Tuning a nanobody against a DUF2116 family zinc-ribbon protein

The target, a DUF2116 family Zn-ribbon domain-containing protein from Bacteroidota, had this sequence: MDRKCPECGDVIHGREDKIFCSDQCRFQRHNRNKRRSEKTILDINKILRKNRRILQNLNPIGLTAVRREILTRQGFDFNFFTHQYVTQKGNYYYFCYEYGYAYAEKEKINVVTWQEYMNQQLVRYQITIDDPETNRP

The starting nanobody had this sequence: QVQLVESGGGLVQPGGSLRLSCVDSRSIISDYFNNWYRQAPGKERELVAALLIDGSTKYADSVKGRFTISRDNAKNTVYLQMRDLKPEDTAVYYCNLPSLDDIGNSPWGQGTQVTVSS

This is the structural model for those sequences.
Amino acid sequence: MDRKCPECGDVIHGREDKIFCSDQCRFQRHNRNKRRSEKTILDINKILRKNRRILQNLNPIGLTAVRREILTRQGFDFNFFTHQYVTQKGNYYYFCYEYGYAYAEKEKINVVTWQEYMNQQLVRYQITIDDPETNRP
Amino acid sequence: QVQLVESGGGLVQPGGSLRLSCVDSRSIISDYFNNWYRQAPGKERELVAALLIDGSTKYADSVKGRFTISRDNAKNTVYLQMRDLKPEDTAVYYCNLPSLDDIGNSPWGQGTQVTVSS
């Protein structure tokens, strides 16, 4: 009974411990599996990058408030953010990398650029987020 | 009760300079975002300059290179140094000192008039 290559389905010739018909098929299987395992990461990153761009464009001065509908109309997804910052009064800001948002009254959303002092809440992760305006040479 | 007081406005010739001041008796200005806005007759209020809590600054394109925002924490005062003033800079100037917890809800003062006229 002929052994079949798991990638292309061709008959395998040679040693009994040979799994793929060729090195090309072995590399293609490896690369396909790697792409499949990373698809979720890439898909979520697309959502996060879109959210980040929307927040960046709404907030050229580093701090603003906008109506929630402006975000919704641009396709902003409130389910996806990278991390949180909690103010001294206990209010939560949700960040898509260096741009963040918070829920406010009357269907408004506060939009903020990451400030260097906020890195105090990231010390245990050994992560530093830079203010995009101060770190551009 | 919020007490924002802008001052330092006046009548100045084109090319002249003015320094505006903003004092908020209720707050330590270093804990707040420090913004200057202006409103010309018949126009919407527009941002002129912002000093973020971390000390970074932003300016409207129309004033970049001519205006400088700063603060003096010892005097609890925010400044807007205006140089090379032009007729289009004529407006009422307002400061606004929001925090992360009151963005968009921070009260406005009465402002200070700047008039640039030959």

The site on the target comprised strand residues such as Leu63, Thr87, Asn91 and Tyr93, a helical stretch from Glu116 to Met118, and loops carrying Ile61, Gln115, Asp131 and Glu133. Residues are numbered sequentially along each chain, without an antibody scheme. All structures and binding effects described here were computed, not measured. Each mutant was made from, and compared with, the best design so far, called the working design.

The first mutant changed Lys58 to His in CDR2 and Asp101 to Gln in CDR3, and computed binding fell sharply. Lys58 had formed a salt bridge with target Glu133, while Asp101 had hydrogen-bonded to target Thr87 and Asn91 and lain against Lys89. The mutant could not be placed reliably. Both changes removed a charge facing an opposite one, so either could have been responsible.

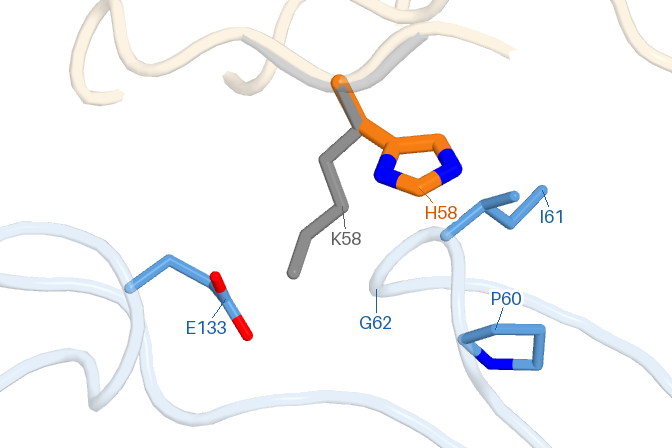
Lys58 to His, overlaid on the earlier pose near target Ile61 and Glu133, with the old side chain gray, the new one orange and target residues blue. The close-ups each come from a single predicted structure, whose polar contacts are dashed; the discussion ignores those that don't recur across predictions.

Changing Ile53 to Thr in CDR2 and Leu100 to Ile in CDR3 left computed binding about level. Thr53 stayed against target Tyr117 and added hydrogen bonds to Gln115. Ile100 kept leucine's contacts with target Tyr85, Thr87, Tyr93 and Met118, and its backbone hydrogen bond to Tyr93, but lost Val112. Small gains and losses may have cancelled, and neither change was kept.

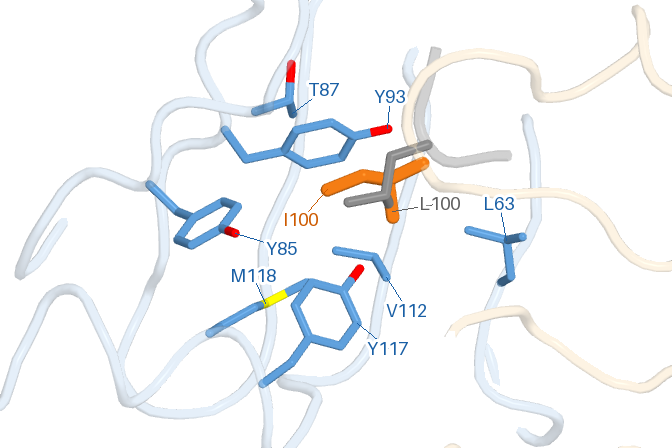
Leu100 to Ile among target Tyr85, Tyr93, Val112 and Met118.

Ile53 to Leu, paired with Asp101 to Gln, was strongly disfavored by the calculation. No dependable pose emerged to show what became of the packing on target Tyr117 or the hydrogen bonds to Thr87 and Asn91. Gln101 had now appeared in two poor mutants, though never alone.

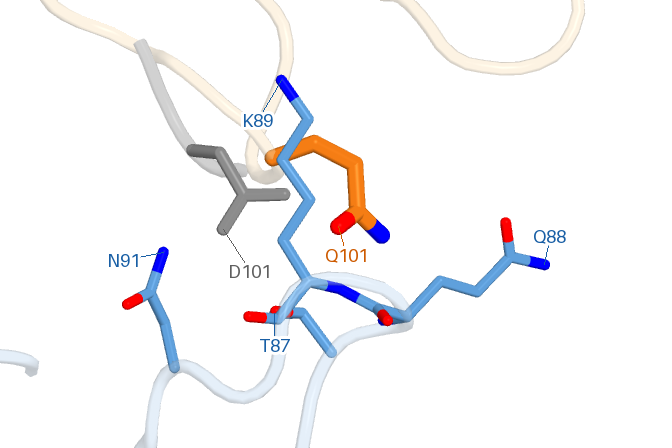
Asp101 to Gln, overlaid on the earlier pose beside target Thr87, Lys89 and Asn91.

With Asp101 to Asn as the only change, computed binding went down and the pose was uncertain. Asparagine is nearly the size of aspartate, but is neutral and replaces one hydrogen-bond acceptor with a donor. The pocket formed by target Thr87, Lys89 and Asn91 therefore seemed to prefer the carboxylate itself.

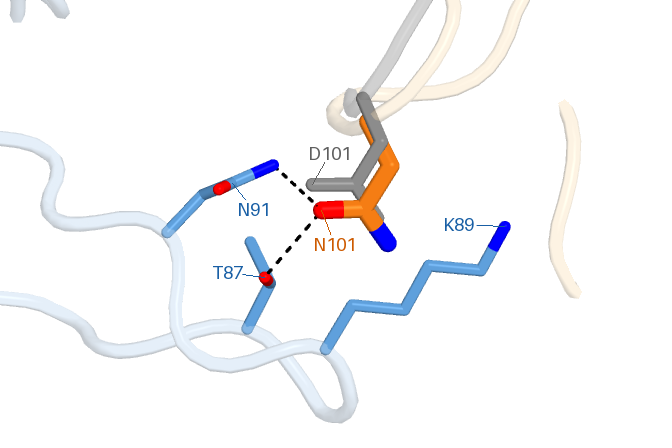
Asp101 to Asn beside target Thr87, Lys89 and Asn91.

Leu100 to Phe also lowered computed binding. Leucine had nestled among target Tyr85, Tyr93, Val112 and Met118. Phenylalanine is hydrophobic too, but its rigid ring may have been too bulky for a space that took leucine or isoleucine. No trustworthy pose was available to confirm this.

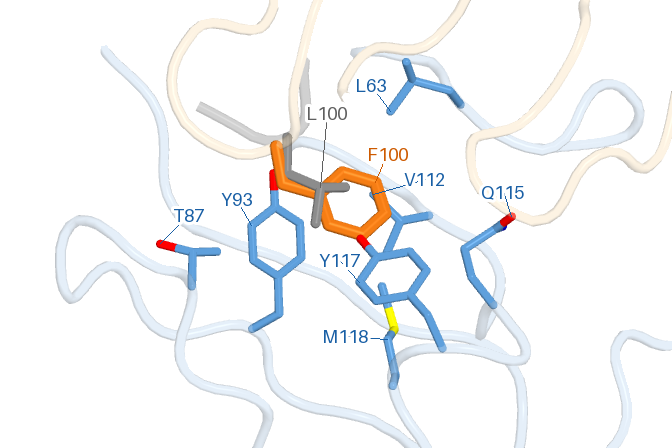
Leu100 to Phe near target Tyr93, Val112 and Met118.

The next mutant combined Ile53 to Phe with Gly104 to Ile in CDR3, and computed binding hardly moved. Phe53 touched target Gln115 as well as Tyr117, and Ile104 reached target Lys108 where glycine had made no lasting contact. Binder Asn105 gained a hydrogen bond to target Glu105, while binder Ser56 lost one to target Asp131. The extra contacts brought no net benefit, and the starting sequence remained the working design.

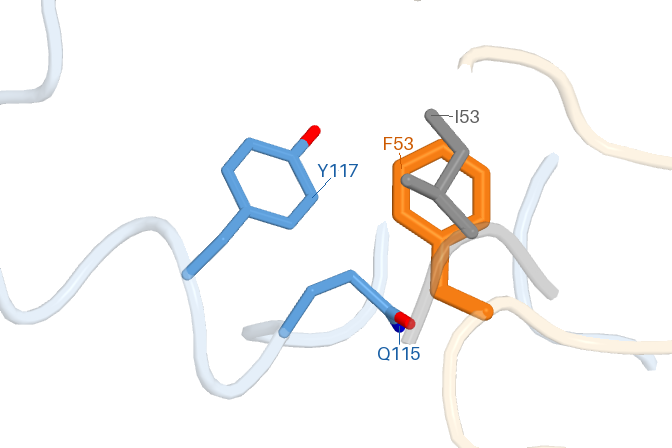
Ile53 to Phe beside target Gln115 and Tyr117.

Two CDR2 changes, Leu52 to Thr and Ser56 to Asn, were together favored by the calculation. Leu52 had pressed against target Gln115, whereas the smaller threonine only grazed it. Ser56 had hydrogen-bonded to target Asp131, and the longer asparagine reached both Asp131 and Thr134. Binder Phe33 also gained contact with target Gly62. Less crowding and better polar reach were both plausible causes, and the pair entered the working design.

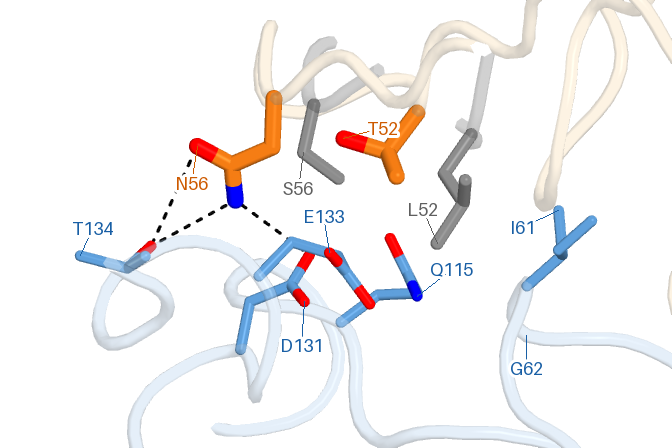
Leu52 to Thr and Ser56 to Asn near target Gln115, Asp131 and Thr134.

Changing Asp54 to Asn in CDR2 and Asn56 to Asp sent computed binding down. Asp54 had hydrogen-bonded to the backbone of target Glu116, despite lying near the negative charges of Glu116 and Asp131. Asn54 escaped that repulsion and bonded to Asp131, but lost the backbone bond. Asp56 gave up the bonds to target Asp131 and Thr134 and merely touched Glu133. The exchange probably just moved the negative charge to a worse place on an acidic surface.

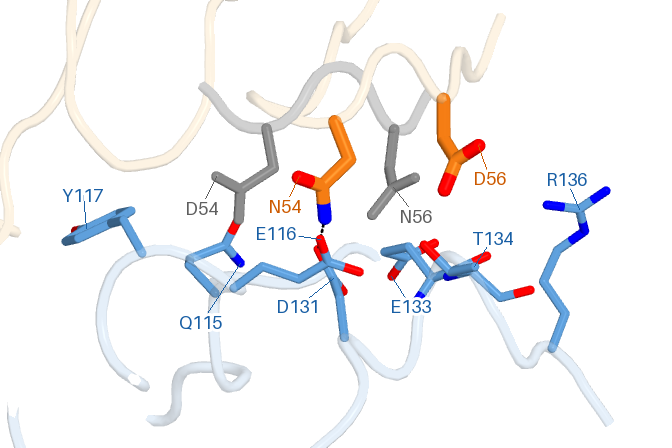
Asp54 to Asn and Asn56 to Asp near target Glu116, Asp131, Glu133 and Thr134.

Computed binding dropped steeply when Phe33 in CDR1 was changed to Arg and Leu100 to Val, and the binder had no well-defined placement. Phe33 had covered target Ile61 and Gly62, a surface poorly suited to a charged group. Valine may have been too short to fill leucine's place by target Tyr93 and Met118. The two effects could not be separated.

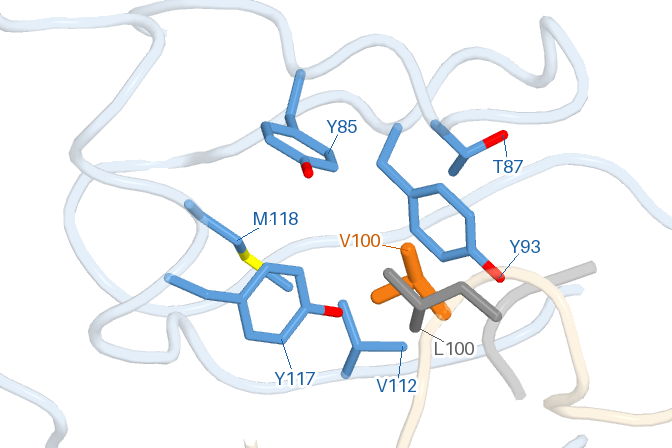
Leu100 to Val among target Tyr85, Tyr93, Val112 and Met118.

The calculation disfavored the CDR1 pair Tyr32 to Phe and Phe33 to Met, again without a reliable pose. Tyr32 had rested on target Gly62, Leu63, Val112 and Gln115 and hydrogen-bonded to the backbone of Thr113. Losing its hydroxyl may have cost that bond, while flexible methionine may have covered target Ile61 less well than a flat ring.

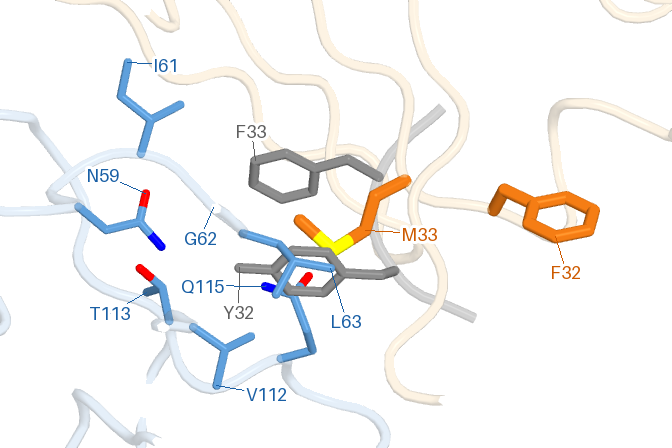
Tyr32 to Phe and Phe33 to Met near target Ile61, Gly62, Leu63 and Thr113.

Asp101 to Arg caused a large fall in computed binding. The pose was unresolved, but the change put a long, positive side chain where a short, negative one had bonded to target Thr87 and Asn91 beside Lys89. Together with the Asn and Gln mutants, this suggested a need for a compact acid.

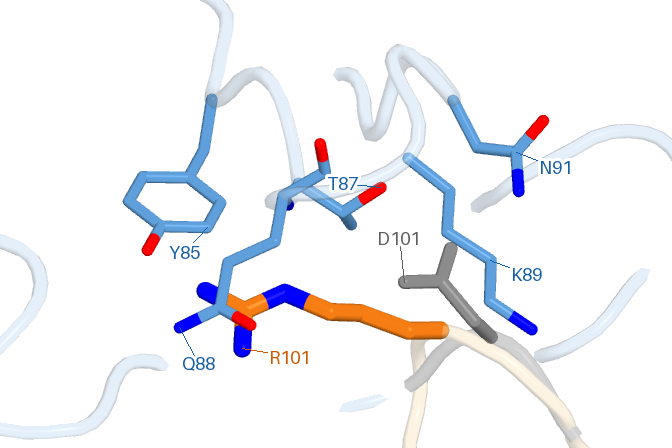
Asp101 to Arg, overlaid on the earlier pose beside target Thr87, Lys89 and Asn91.

Phe33 to Tyr with Ile53 to Ala made little difference to computed binding. Tyr33 retained contact with target Gly62 but not Ile61. Ala53 still touched target Tyr117 and added a backbone hydrogen bond to Gln115, suggesting that a large side chain was unnecessary there. The working design stayed as it was.

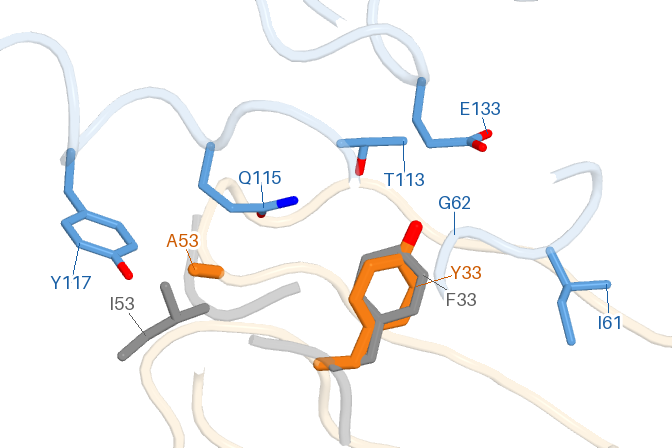
Phe33 to Tyr and Ile53 to Ala near target Ile61, Gly62, Gln115 and Tyr117.

Computed binding declined with Asp54 to Pro, and the model of the complex was doubtful. Proline has neither a carboxylate nor a backbone NH, and it restricts the shape of a loop. It probably could not preserve aspartate's hydrogen bond to the backbone of target Glu116.

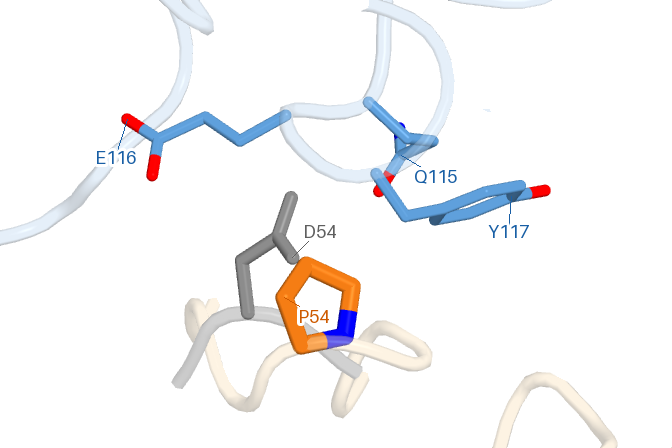
Asp54 to Pro beside target Gln115, Glu116 and Tyr117.

Ile53 to Pro raised computed binding greatly. Isoleucine had touched target Tyr117, whereas proline lay against both Tyr117 and Gln115, and binder Ile103 in CDR3 gained contacts with target Thr64 and Ala65. Phe53 had reached the same two residues as proline with no net gain, so local contacts were an incomplete explanation. Proline may have held CDR2 in a shape that seated the whole binder better. It joined Thr52 and Asn56 in the working design.

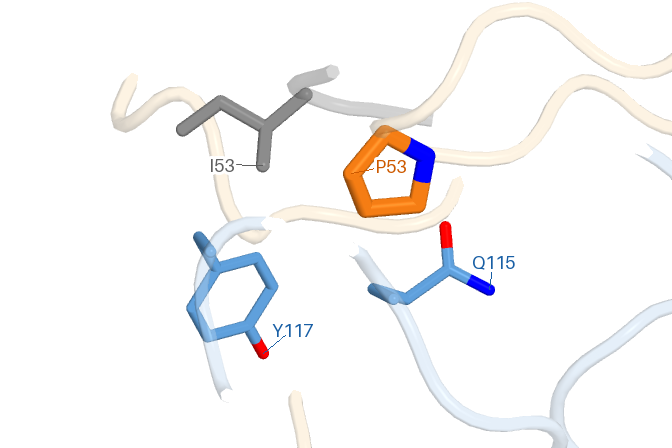
Ile53 to Pro beside target Gln115 and Tyr117.

Returning Thr52 to Leu was heavily disfavored by the calculation. Threonine had only brushed target Ile61, Gly62 and Gln115. Leucine leaned on Gln115, but binder Ala50, Leu100 and Ile103 lost contact with target Ile61, Leu63 and Thr64, respectively. The larger residue apparently propped the surfaces apart. This single change showed that Thr52 mattered in its own right, at least beside Pro53.

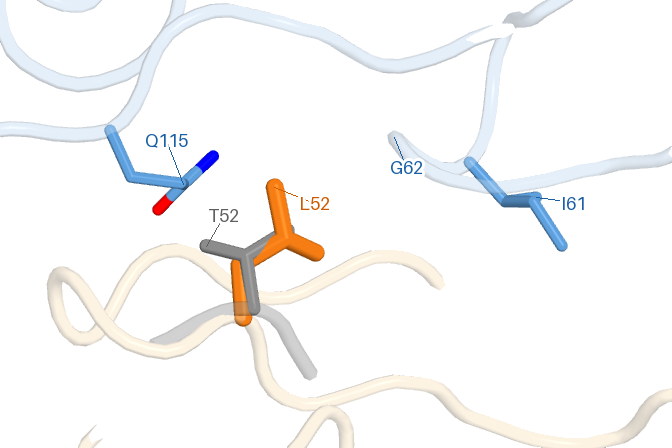
Thr52 to Leu near target Ile61, Gly62 and Gln115.

Lengthening Asp54 to Glu drove computed binding far down. Glutamate kept the hydrogen bonds to target Gln115 and the Glu116 backbone, remained near the charges of Glu116 and Asp131, and added a bond to Thr134. It lost only some packing on Glu116, so the contacts did not account for so large a fall.

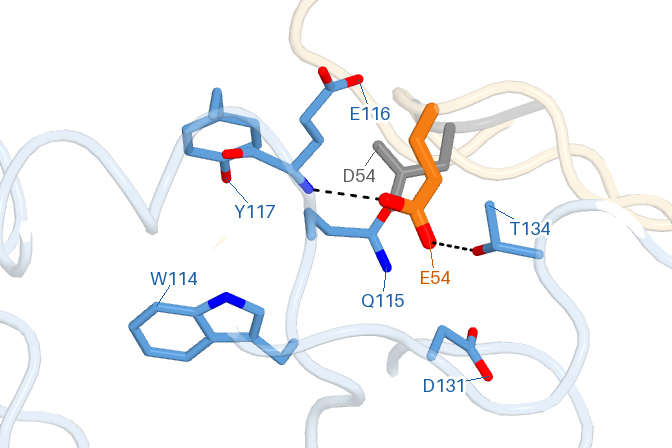
Asp54 to Glu near target Gln115, Glu116, Asp131 and Thr134.

With Pro53 to Leu, computed binding was much lower. Leucine made no persistent contact where proline had met target Gln115 and Tyr117. Binder Asp31 and Tyr32 gained hydrogen bonds to target Tyr117 and Gly62, respectively, but binder Phe33 left target Leu63 and Gln115, and binder Ala50 left target Ile61. This shift was consistent with proline having set the shape of the loop.

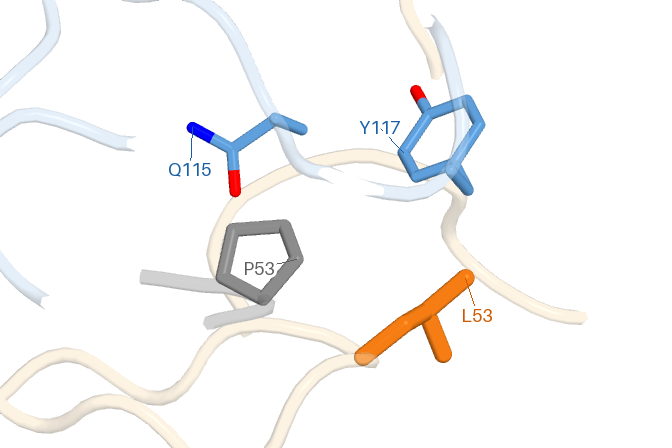
Pro53 to Leu beside target Gln115 and Tyr117.

The best design overall carried Leu52 to Thr, Ile53 to Pro and Ser56 to Asn. Its computed binding was far above that of the starting nanobody, although confidence in its modelled interface was only moderate. Its sequence was: QVQLVESGGGLVQPGGSLRLSCVDSRSIISDYFNNWYRQAPGKERELVAALTPDGNTKYADSVKGRFTISRDNAKNTVYLQMRDLKPEDTAVYYCNLPSLDDIGNSPWGQGTQVTVSS

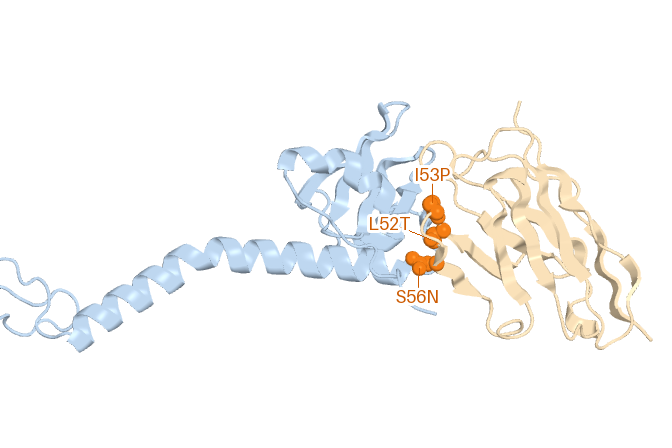
The final complex, with the target pale blue, the binder pale orange and the changed side chains as orange spheres.

The predictions favored a binder anchored through CDR3, with a medium aliphatic residue such as Leu100 against target Tyr85, Tyr93 and Val112, and the short acid Asp101 among target Thr87, Lys89 and Asn91. An aromatic ring at binder position 33 suited the surface around target Gly62. In CDR2, they favored a small Thr52, a rigid Pro53 against target Gln115 and Tyr117, and Asp54 at the backbone of target Glu116. Neutral Asn56 and positive Lys58 complemented target Asp131 and Glu133, though neither was tested alone. The calculations argued against leucine at binder position 52 or 53, proline or glutamate at 54, phenylalanine at 100, and a neutral amide or positive charge at 101.